# A helical minibinder against the antitoxin YwqK

The starting design was a 64-residue minibinder that laid an N-terminal loop and two helices against YwqK, an antitoxin from Bacillales. All structures and binding effects described here came from computation, not from experiment.

Target sequence: MLGSNYQKSILTIDEVFLTGIEFTDDVCFSGESGQEVYDKPIEEGGKPITGLVYERYRNGNLAYYSYYKNGIAEGDYVNFFENGKVESFREMCRGVLFGQSLSWFDNGILKSMASYKYGFKIIYREWNIGGELVNEMLEPNDFEKSMIEKYDKWNMQTEN

Starting binder: MRLFRYQKESFAENIIRRIKRDNLSDEEILEFLVKVAFSMLRQGFDPEEIRKVIEIVLEALEEE

In silico complex, binder last:
């Protein structure tokens, strides 16, 4: 059941400010091999961040927050509209979309619902502001299917 | 999804730093940018946001 579970997972601005690290001039993308989030450039002795990272709009409202593990997106990634309403909720694993992805219009009406694996779309539905379904993908296309099968096979062979 | 102002600036700066640090040739720069764009797509970034980052990088390299 999608709707109720994601709502319990979304942090308030006070919760984010209590535990989060603001993405400011010091926080940056860095790292040897990827776009990883560091507390300062790795060349200056920076370390990858584990924890919640966020930014704010000029009006002070949250723009987004995202959880990182060793500089790589892991967990919930939430975007907000400038008016403070939730724009999107996405689940991340090892730096890519994995799991549920939802988005809304700025009046709170559901705009899209998707499921991802390894950063590739499995199922997708999109509605217009009047609530009418305007786009749908019930299974991955050939490219997405081949990539998902490739990563599934790789995970099975490496067995964690 | 969107890249916000500090994220976008930091993405582009890191890409430029990597290109300069590794002294990449024009061909190597192209290959690197394709890999970056693919990675950003898998993270859920809109193609428009990816384009903006790439434009920032290319403009910075031309000003040298």
């Amino acid at each position: 059941m999608l709707g109720s579970n994601y709502q319990k997972s979304i942090l308030t601005i006070d919760e984010v400010f209590l535990t989060g690290i603001e993405f400011t001039d010091d926080v940056c993308f860095s790292g040897e091999s990827g776009q990883e989030v560091y507390d300062k450039p790795i060349e200056e002795g920076g370390k990858p961040i584990t924890g919640l990272v966020y930014e704010r709009y000029r009006n002070g409202n949250l723009a987004y927050y995202s959880y990182y593990k060793n500089g790589i997106a892991e967990g919930d990634y939430v975007n907000f509209f400038e008016n403070g309403k939730v724009e999107s909720f996405r689940e991340m694993c090892r730096g890519v979309l994995f799991g549920q992805s939802l988005s809304w219009f700025d009046n709170g009406i559901l705009k899209s619902m998707a499921s991802y694996k390894y950063g590739f779309k499995i199922i997708y539905r999109e509605w217009n502001i009047g609530g009418e379904l305007v786009n749908e993908m019930l299974e991955p296309n050939d490219f997405e299917k081949s990539m998902i099968e490739k990563y599934d096979k790789w995970n099975m062979q490496t067995e964690n | 999804m969107r890249l916000f102002r500090y994220q976008k600036e930091s993405f582009a700066e890191n890409i430029i730093r990597r290109i300069k640090r590794d002294n990449l040739s024009d061909e190597e720069i192209l290959e690197f940018l394709v890999k970056v764009a693919f990675s950003m797509l898998r993270q859920g970034f809109d193609p428009e946001e990816i384009r903006k980052v790439i434009e920032i990088v290319l403009e910075a390299l031309e000003e040298e």

The binder's loop rested on a tyrosine-rich patch of target strands. Helix 1 ran past the target's Phe23, Phe29 and Glu55, while helix 2 reached the target loops around Leu97 and Tyr118. Each trial modified the best design so far, called the incumbent, and was compared with it. Substitutions always refer to the binder.

## The N-terminal loop and nearby helix

Trial 1 made the substitutions M1Y/F4L. Met1 had lain against the target's Tyr77 and Arg90, and Phe4 against its Tyr57, Ala63, Tyr64 and Asn79. The pair was predicted to diminish binding. Tyr1 traded target Tyr77 for Ser88 and a hydrogen bond to Ser101, while Leu4 left Tyr57 and Asn79 for Glu55. The loop may have fitted less well, though neither substitution could be blamed individually.

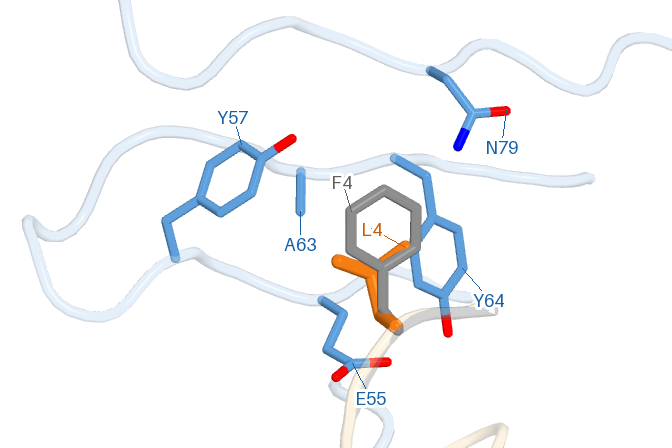
F4L near the target's Tyr57, Ala63, Tyr64 and Asn79, with the old side chain gray, the new one orange and target residues blue. In every panel, a dashed line is a polar contact in that particular model; the discussion ignores those that don't recur across predictions.

Trial 2 introduced A12V at a helix 1 position with no consistent target contact. The design scored level with the incumbent and was not kept. Valine also stayed clear of the target, which probably left its extra bulk with little to do.

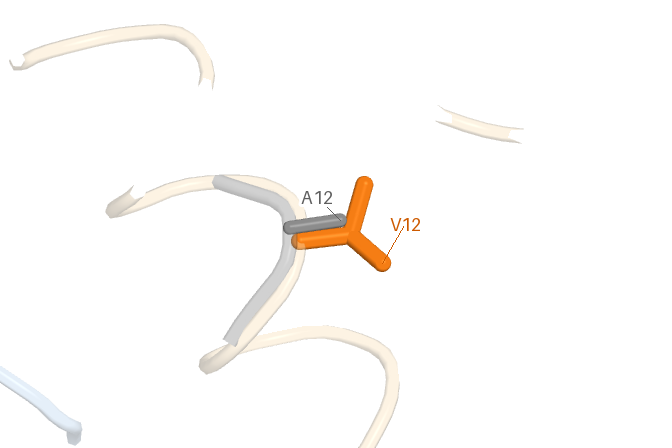
A12V, with no target residue near enough to be drawn.

Trial 3 combined Y6F/F11Q/F38Y/F45I. Tyr6 had contacted target Phe23 and Glu55, Phe11 target Phe29 and Gln35, and Phe38 target Phe120, Phe143 and Met147; Phe45 only grazed target Tyr77. The modelled interface deteriorated sharply. Phe6 lost a backbone hydrogen bond to Glu55, Gln11 retained only Phe29, and neither Tyr38 nor Ile45 held a contact. Binder Gln7 also lost its backbone bond to Glu55, so weaker anchoring of both helices was a plausible cause.

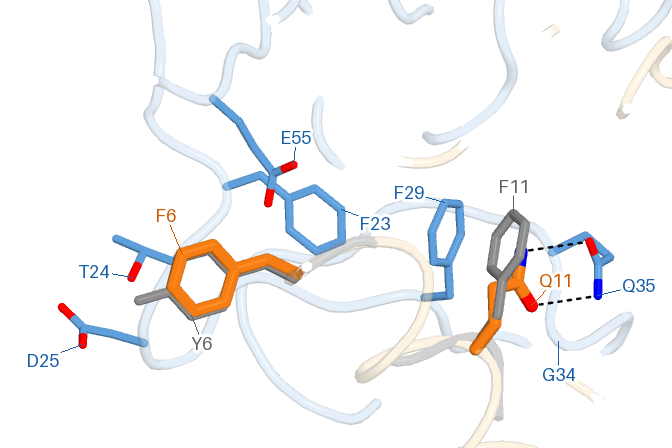
Y6F/F11Q beside the target's Phe23, Phe29, Gln35 and Glu55.

Trial 4 tested Q7W/R17H. Gln7 had nestled against target Phe29 and Tyr64 and hydrogen-bonded to Glu55 and Tyr77, whereas Arg17 merely brushed target Phe29 and Glu43. This variant scored below the incumbent. Trp7 gained Phe23 but gave up both tyrosines, and His17 remained marginal. The binder's residue 6 lost its backbone bond to Glu55, suggesting that the bulky indole may have displaced its neighbor.

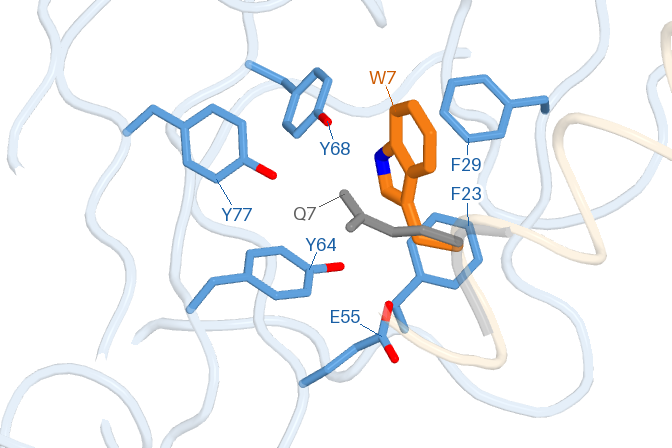
Q7W among the target's Phe23, Phe29, Tyr64 and Tyr77.

Trial 5 made M1I alone, replacing the methionine that rested on target Tyr77 and Arg90. The substitution was predicted to diminish binding. Isoleucine kept both partners, while binder Phe4 lost target Asn79 and binder Gln7 gained a hydrogen bond to target Tyr64. These shifts offered no clear explanation, although a flexible, unbranched chain may suit the site better.

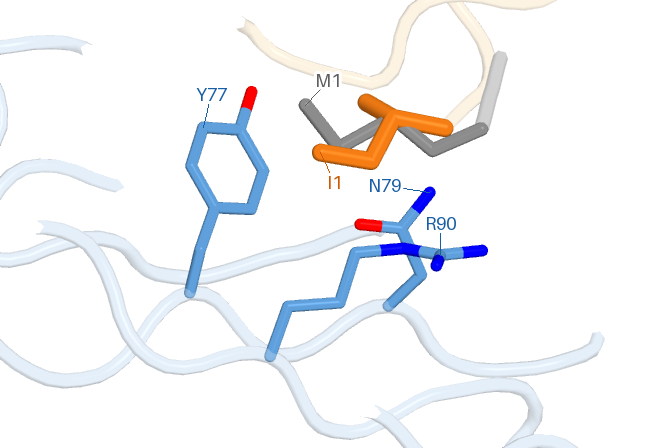
M1I beside the target's Tyr77, Asn79 and Arg90.

## The binding face of helix 1

Trial 6 paired Y6N/N14A. Tyr6 had lain against target Phe23 and Glu55, bonding to the latter through its backbone. Asn14 had touched target Phe29 and hydrogen-bonded to Gln35. The modelled interface improved, and this design became the incumbent.

Asn6 preserved the old contacts and added hydrogen bonds to the Phe23 backbone and to Glu55, as a short amide is well suited to do. Ala14 sat against Phe29 and Gly34, and binder Arg17 now engaged the target's Phe29 backbone, Pro41 and Glu43. The smaller side chains may together have let the helix settle closer.

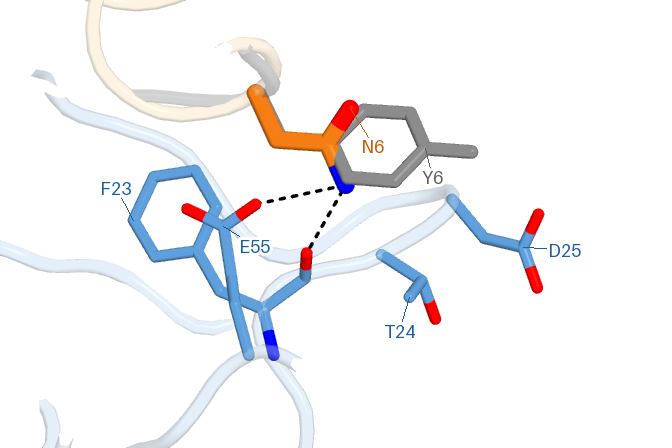
Y6N next to the target's Phe23, Thr24, Asp25 and Glu55.

Trial 7 brought together F4A/F11K/A12V/S39D. Phe4 had covered the target patch around Tyr57 and Tyr64, Phe11 had met target Phe29 and Gln35, Ala12 had no partner, and Ser39 hydrogen-bonded to Gln35. The combination was predicted to boost binding, and all four substitutions were carried forward.

Ala4 fitted against Glu55 and Tyr64, and binder Arg5 gained a backbone bond to Glu55, although Asn6 lost its added bond to that residue. Lys11 still lay on Phe29, Asp39 both bonded to and pressed against Gln35, and Val12 remained free. Less bulk at position 4 may have helped the backbone approach Glu55, but its contribution was not isolated.

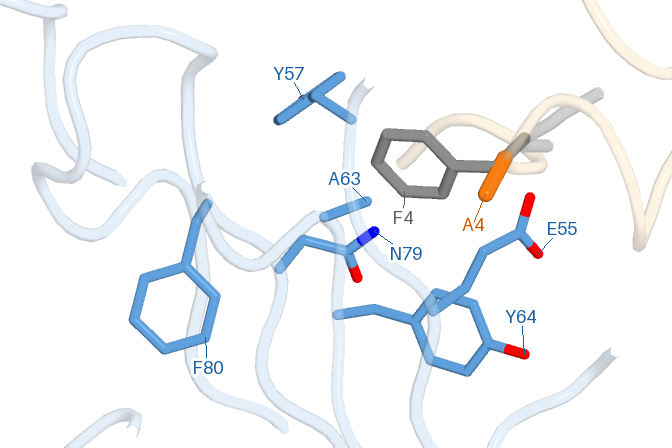
F4A near the target's Glu55, Tyr57, Ala63 and Tyr64.

Trial 8 introduced R2N/R17K/F38M/D39A. On the target, Arg2 had formed a salt bridge with Glu87, Arg17 had touched Pro41 and Glu43, Phe38 had met Phe120, and Asp39 had bonded to Gln35. Predicted binding hardly changed, and the incumbent stayed. Asn2, Met38 and Ala39 lost those interactions, while Lys17 formed a salt bridge with Glu43 and binder Arg21 lost one. The lost contacts were perhaps individually modest or offset by other changes.

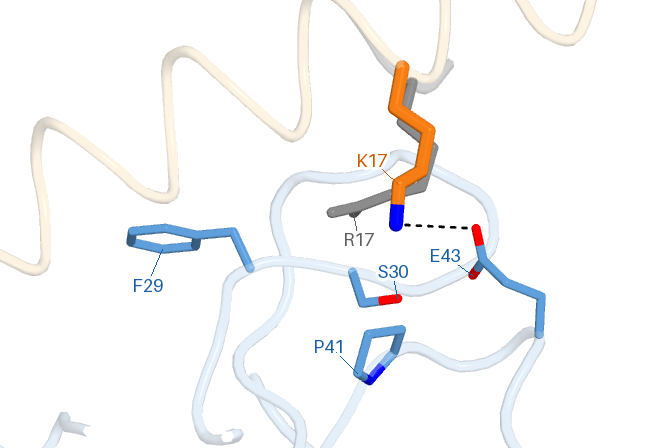
R17K near the target's Phe29, Pro41 and Glu43.

In trial 9, R18Q replaced an arginine that hydrogen-bonded to the backbone of target Glu32. The variant scored about even and was set aside. Gln18 only skimmed the target loop from Gly31 to Gly34, and binder Arg17 lost Pro41 and Glu43. These peripheral contacts apparently contributed little.

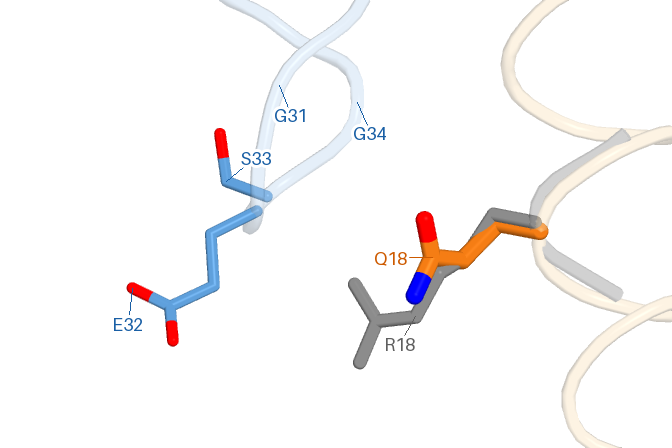
R18Q beside the target's Gly31, Glu32, Ser33 and Gly34.

Trial 10 combined R17E/F32M. Arg17 had leaned on target Pro41 and Glu43, and Phe32 had just reached target Ser33. The modelled interface was no better or worse, so neither was retained. Glu17 put a negative charge near Glu43, and Met32 made no lasting contact. Tolerance of a charge reversal suggested that position 17 was exposed enough for water to screen the repulsion.

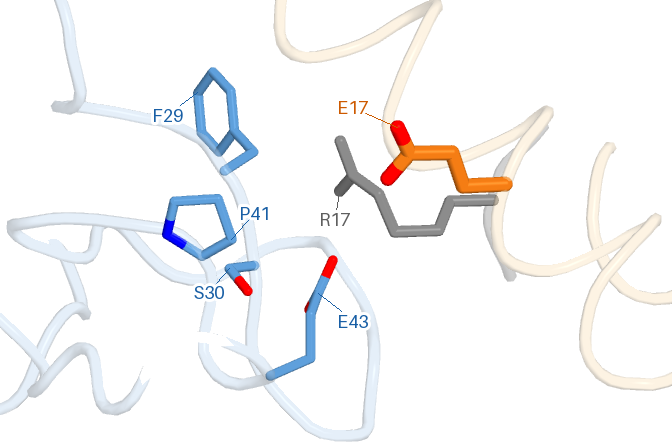
R17E near the target's Phe29, Pro41 and Glu43.

## Helix 2 and its target loops

Trial 11 made R42I/Q43N. Arg42 had lain against the target's Val96, Gly119, Phe120 and Tyr151, hydrogen-bonding to Tyr151 and the Tyr118 backbone and pairing its own backbone with that of Leu97. Gln43 had touched target Met92. The design scored far below the incumbent.

Ile42 scarcely reached Val96, Asn43 bonded to target Gln35 instead of meeting Met92, and binder Phe38 lost Phe120. Arginine offers a long stalk for packing and a tip rich in hydrogen-bond donors. Isoleucine has neither the reach nor the donors, making it the likelier cause.

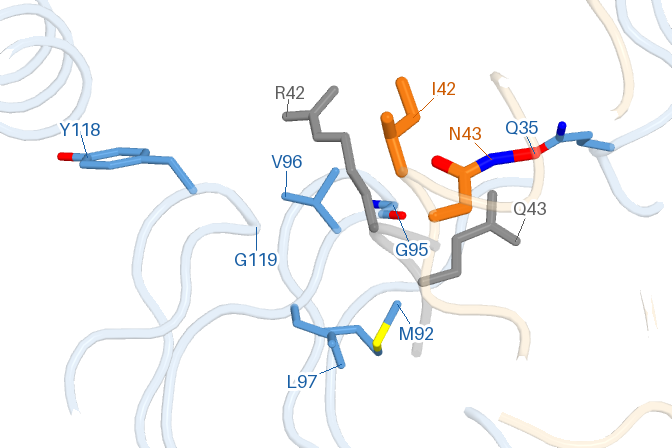
R42I/Q43N among the target's Gln35, Met92, Val96, Leu97 and Tyr118.

Trial 12 tested Q7Y/D39M. Gln7 had contacted the target's Phe23, Phe29, Tyr64, Tyr77 and Glu55, and Asp39 its Gln35. Predicted binding stayed much the same, and the incumbent remained. Tyr7 kept only Phe29 and the backbone bond to Glu55, while Met39 turned toward target Val96. That nonpolar contact, with a new bond from binder Gln43 to the target's Gly95 backbone, may have balanced the losses.

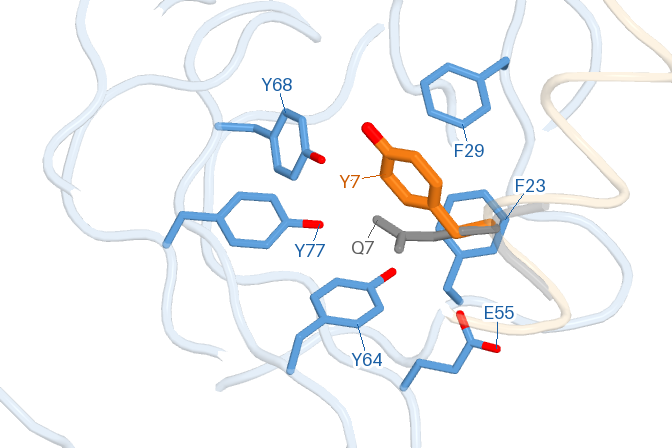
Q7Y among the target's Phe23, Phe29, Tyr64 and Tyr77.

Trial 13 made the single substitution F32Y, at a ring that had only grazed target Ser33. It was predicted to boost binding and entered the incumbent. Tyr32 hydrogen-bonded to the Ser33 backbone and to target Gln35. Binder Val36 also gained Gln35, and binder Arg21 bonded to the target's Gly31 backbone, though Arg18 lost its bond to Glu32. The added hydroxyl probably gave the ring a grip on this polar loop that neither phenylalanine nor methionine could provide.

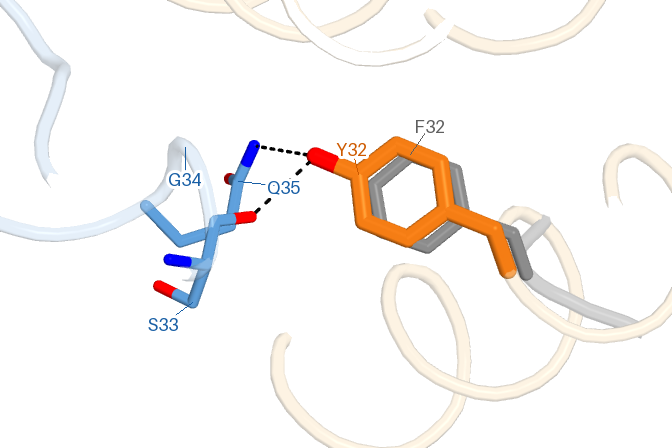
F32Y beside the target's Ser33, Gly34 and Gln35.

## Contacts across the loop and both helices

Trial 14 paired R2K/Q7A. Arg2 had bonded to target Tyr57 and Glu87, and Gln7 had engaged target Phe29, Tyr64, Tyr77 and Glu55. The result scored alongside the incumbent without replacing it. Lys2 lost both partners, while Ala7 touched target Phe23 and preserved the backbone bond to Glu55. That bond, which needs no particular side chain, may have mattered more than the glutamine itself.

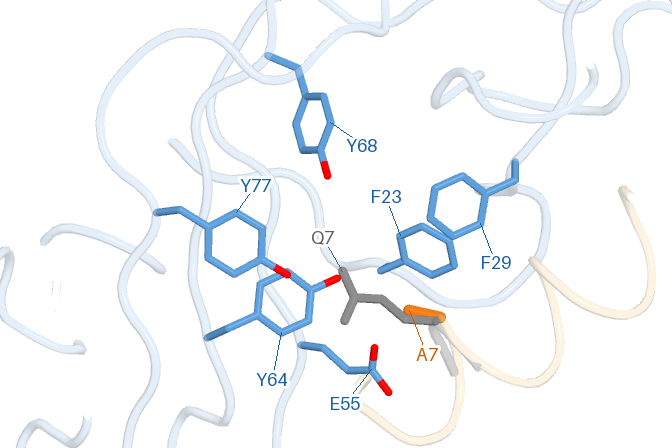
Q7A near the target's Phe23, Phe29, Glu55 and Tyr77.

Trial 15 combined M1L/Y32W/V36N/F45Y. Met1 had rested on target Tyr77 and Arg90, Tyr32 had bonded to target Ser33 and Gln35, Val36 had touched Gln35, and Phe45 had brushed Tyr77. The modelled interface deteriorated. Leu1 kept its partners and Tyr45 gained a hydrogen bond to Tyr77, but Trp32 and Asn36 made only glancing contact. Binder Arg21 also released the target's Gly31 and Glu32 backbone. A looser hold on that loop probably outweighed the gain.

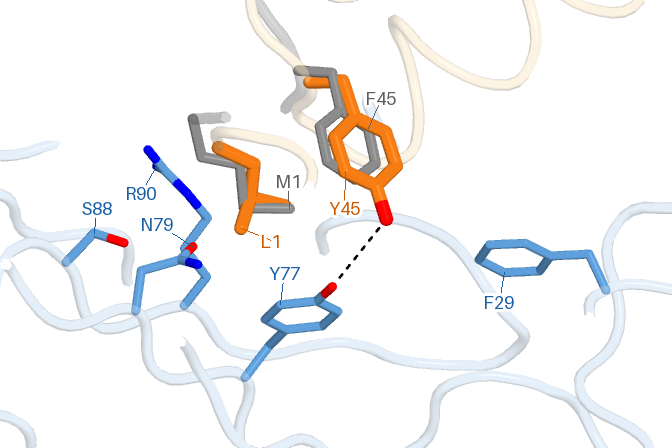
M1L/F45Y near the target's Tyr77, Asn79 and Arg90.

Trial 16 introduced A4P/R5Q/A14K/F38Q. Ala4 had met target Glu55 and Tyr64, and Arg5 had made a backbone bond to Glu55 while lying near the like-charged target Arg58. Ala14 had touched target Phe29, and Phe38 target Phe120. The set was predicted to diminish binding greatly.

Pro4 and Gln5 largely lost Glu55, Gln38 lost Phe120, and Lys14 lay against Phe29 and Gly34 as binder Arg17 lost its contacts. Proline may have constrained the backbone and lysine crowded the helix, but the causes could not be separated.

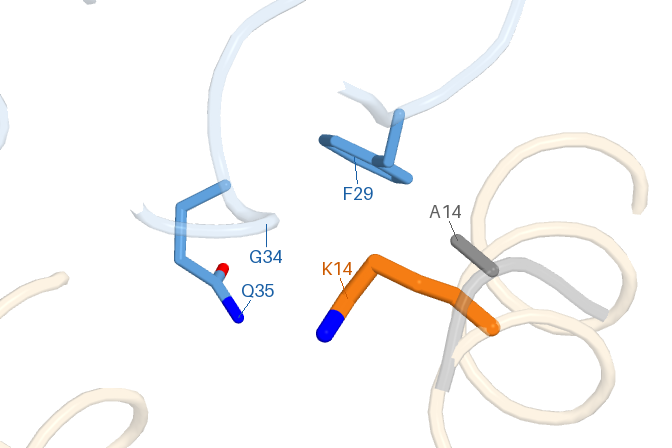
A14K beside the target's Phe29, Gly34 and Gln35.

Trial 17 made R5L/R18I/V36A/Q43R. Arg5 had bonded through its backbone to target Glu55, Arg18 had skimmed target Glu32 and Ser33, Val36 had touched target Gln35, and Gln43 had engaged target Met92 and Gly95. This design scored below the incumbent. Leu5 kept the backbone bond and Ile18 settled on target Ser33 and Gly34, but Ala36 and Arg43 made only faint contacts. Binder Tyr32 also lost its bond to Gln35, pointing to a less secure helix 2.

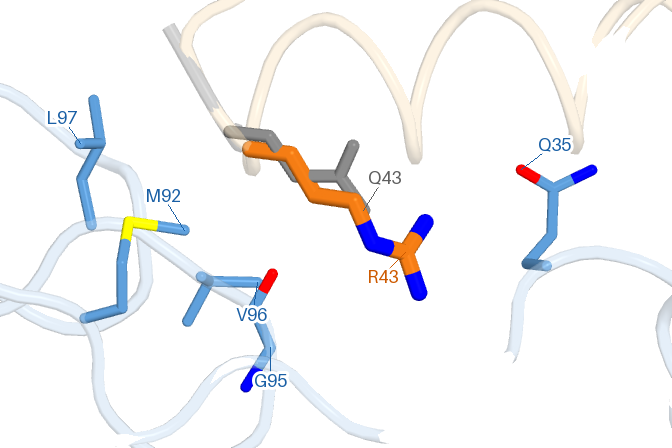
Q43R near the target's Gln35, Met92, Gly95 and Val96.

## What YwqK wants from a binder

The best design came from trial 13 and carried F4A/Y6N/F11K/A12V/N14A/F32Y/S39D. It scored far above the starting design, and its interface was predicted with confidence.

Best binder: MRLARNQKESKVEAIIRRIKRDNLSDEEILEYLVKVAFDMLRQGFDPEEIRKVIEIVLEALEEE

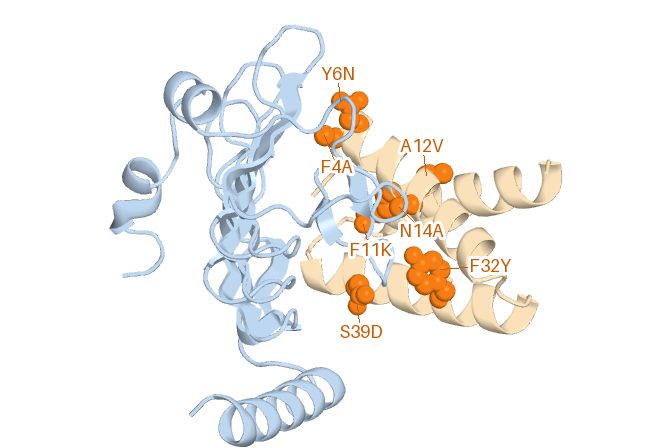
The complete complex, with the target pale blue, the binder pale orange and side chains that differ from the start as orange spheres.

The predictions favored a binder whose residues 5 to 7 offered backbone hydrogen bonds to target Glu55. Alanine at binder positions 4 and 14 and asparagine at 6 suited this close approach, although each arrived with other substitutions. Methionine was preferred at position 1.

On helix 2, the predictions favored Arg42, reaching toward the target's Tyr118 and Tyr151, and Tyr32, bonding to its Ser33 and Gln35. Tyr32 was the only improvement traced to a single substitution. Val36 against target Gln35 and Gln43 against target Met92 appeared worth keeping, as did a nonpolar residue at 38. Binder positions 2, 12, 17, 18 and 39 were more forgiving.

The modelled results argued against shortening Arg42, removing the Tyr32 hydroxyl or putting isoleucine at position 1. On less direct evidence, they also discouraged proline at 4, tryptophan at 7, lysine at 14, and tyrosine or glutamine at 38.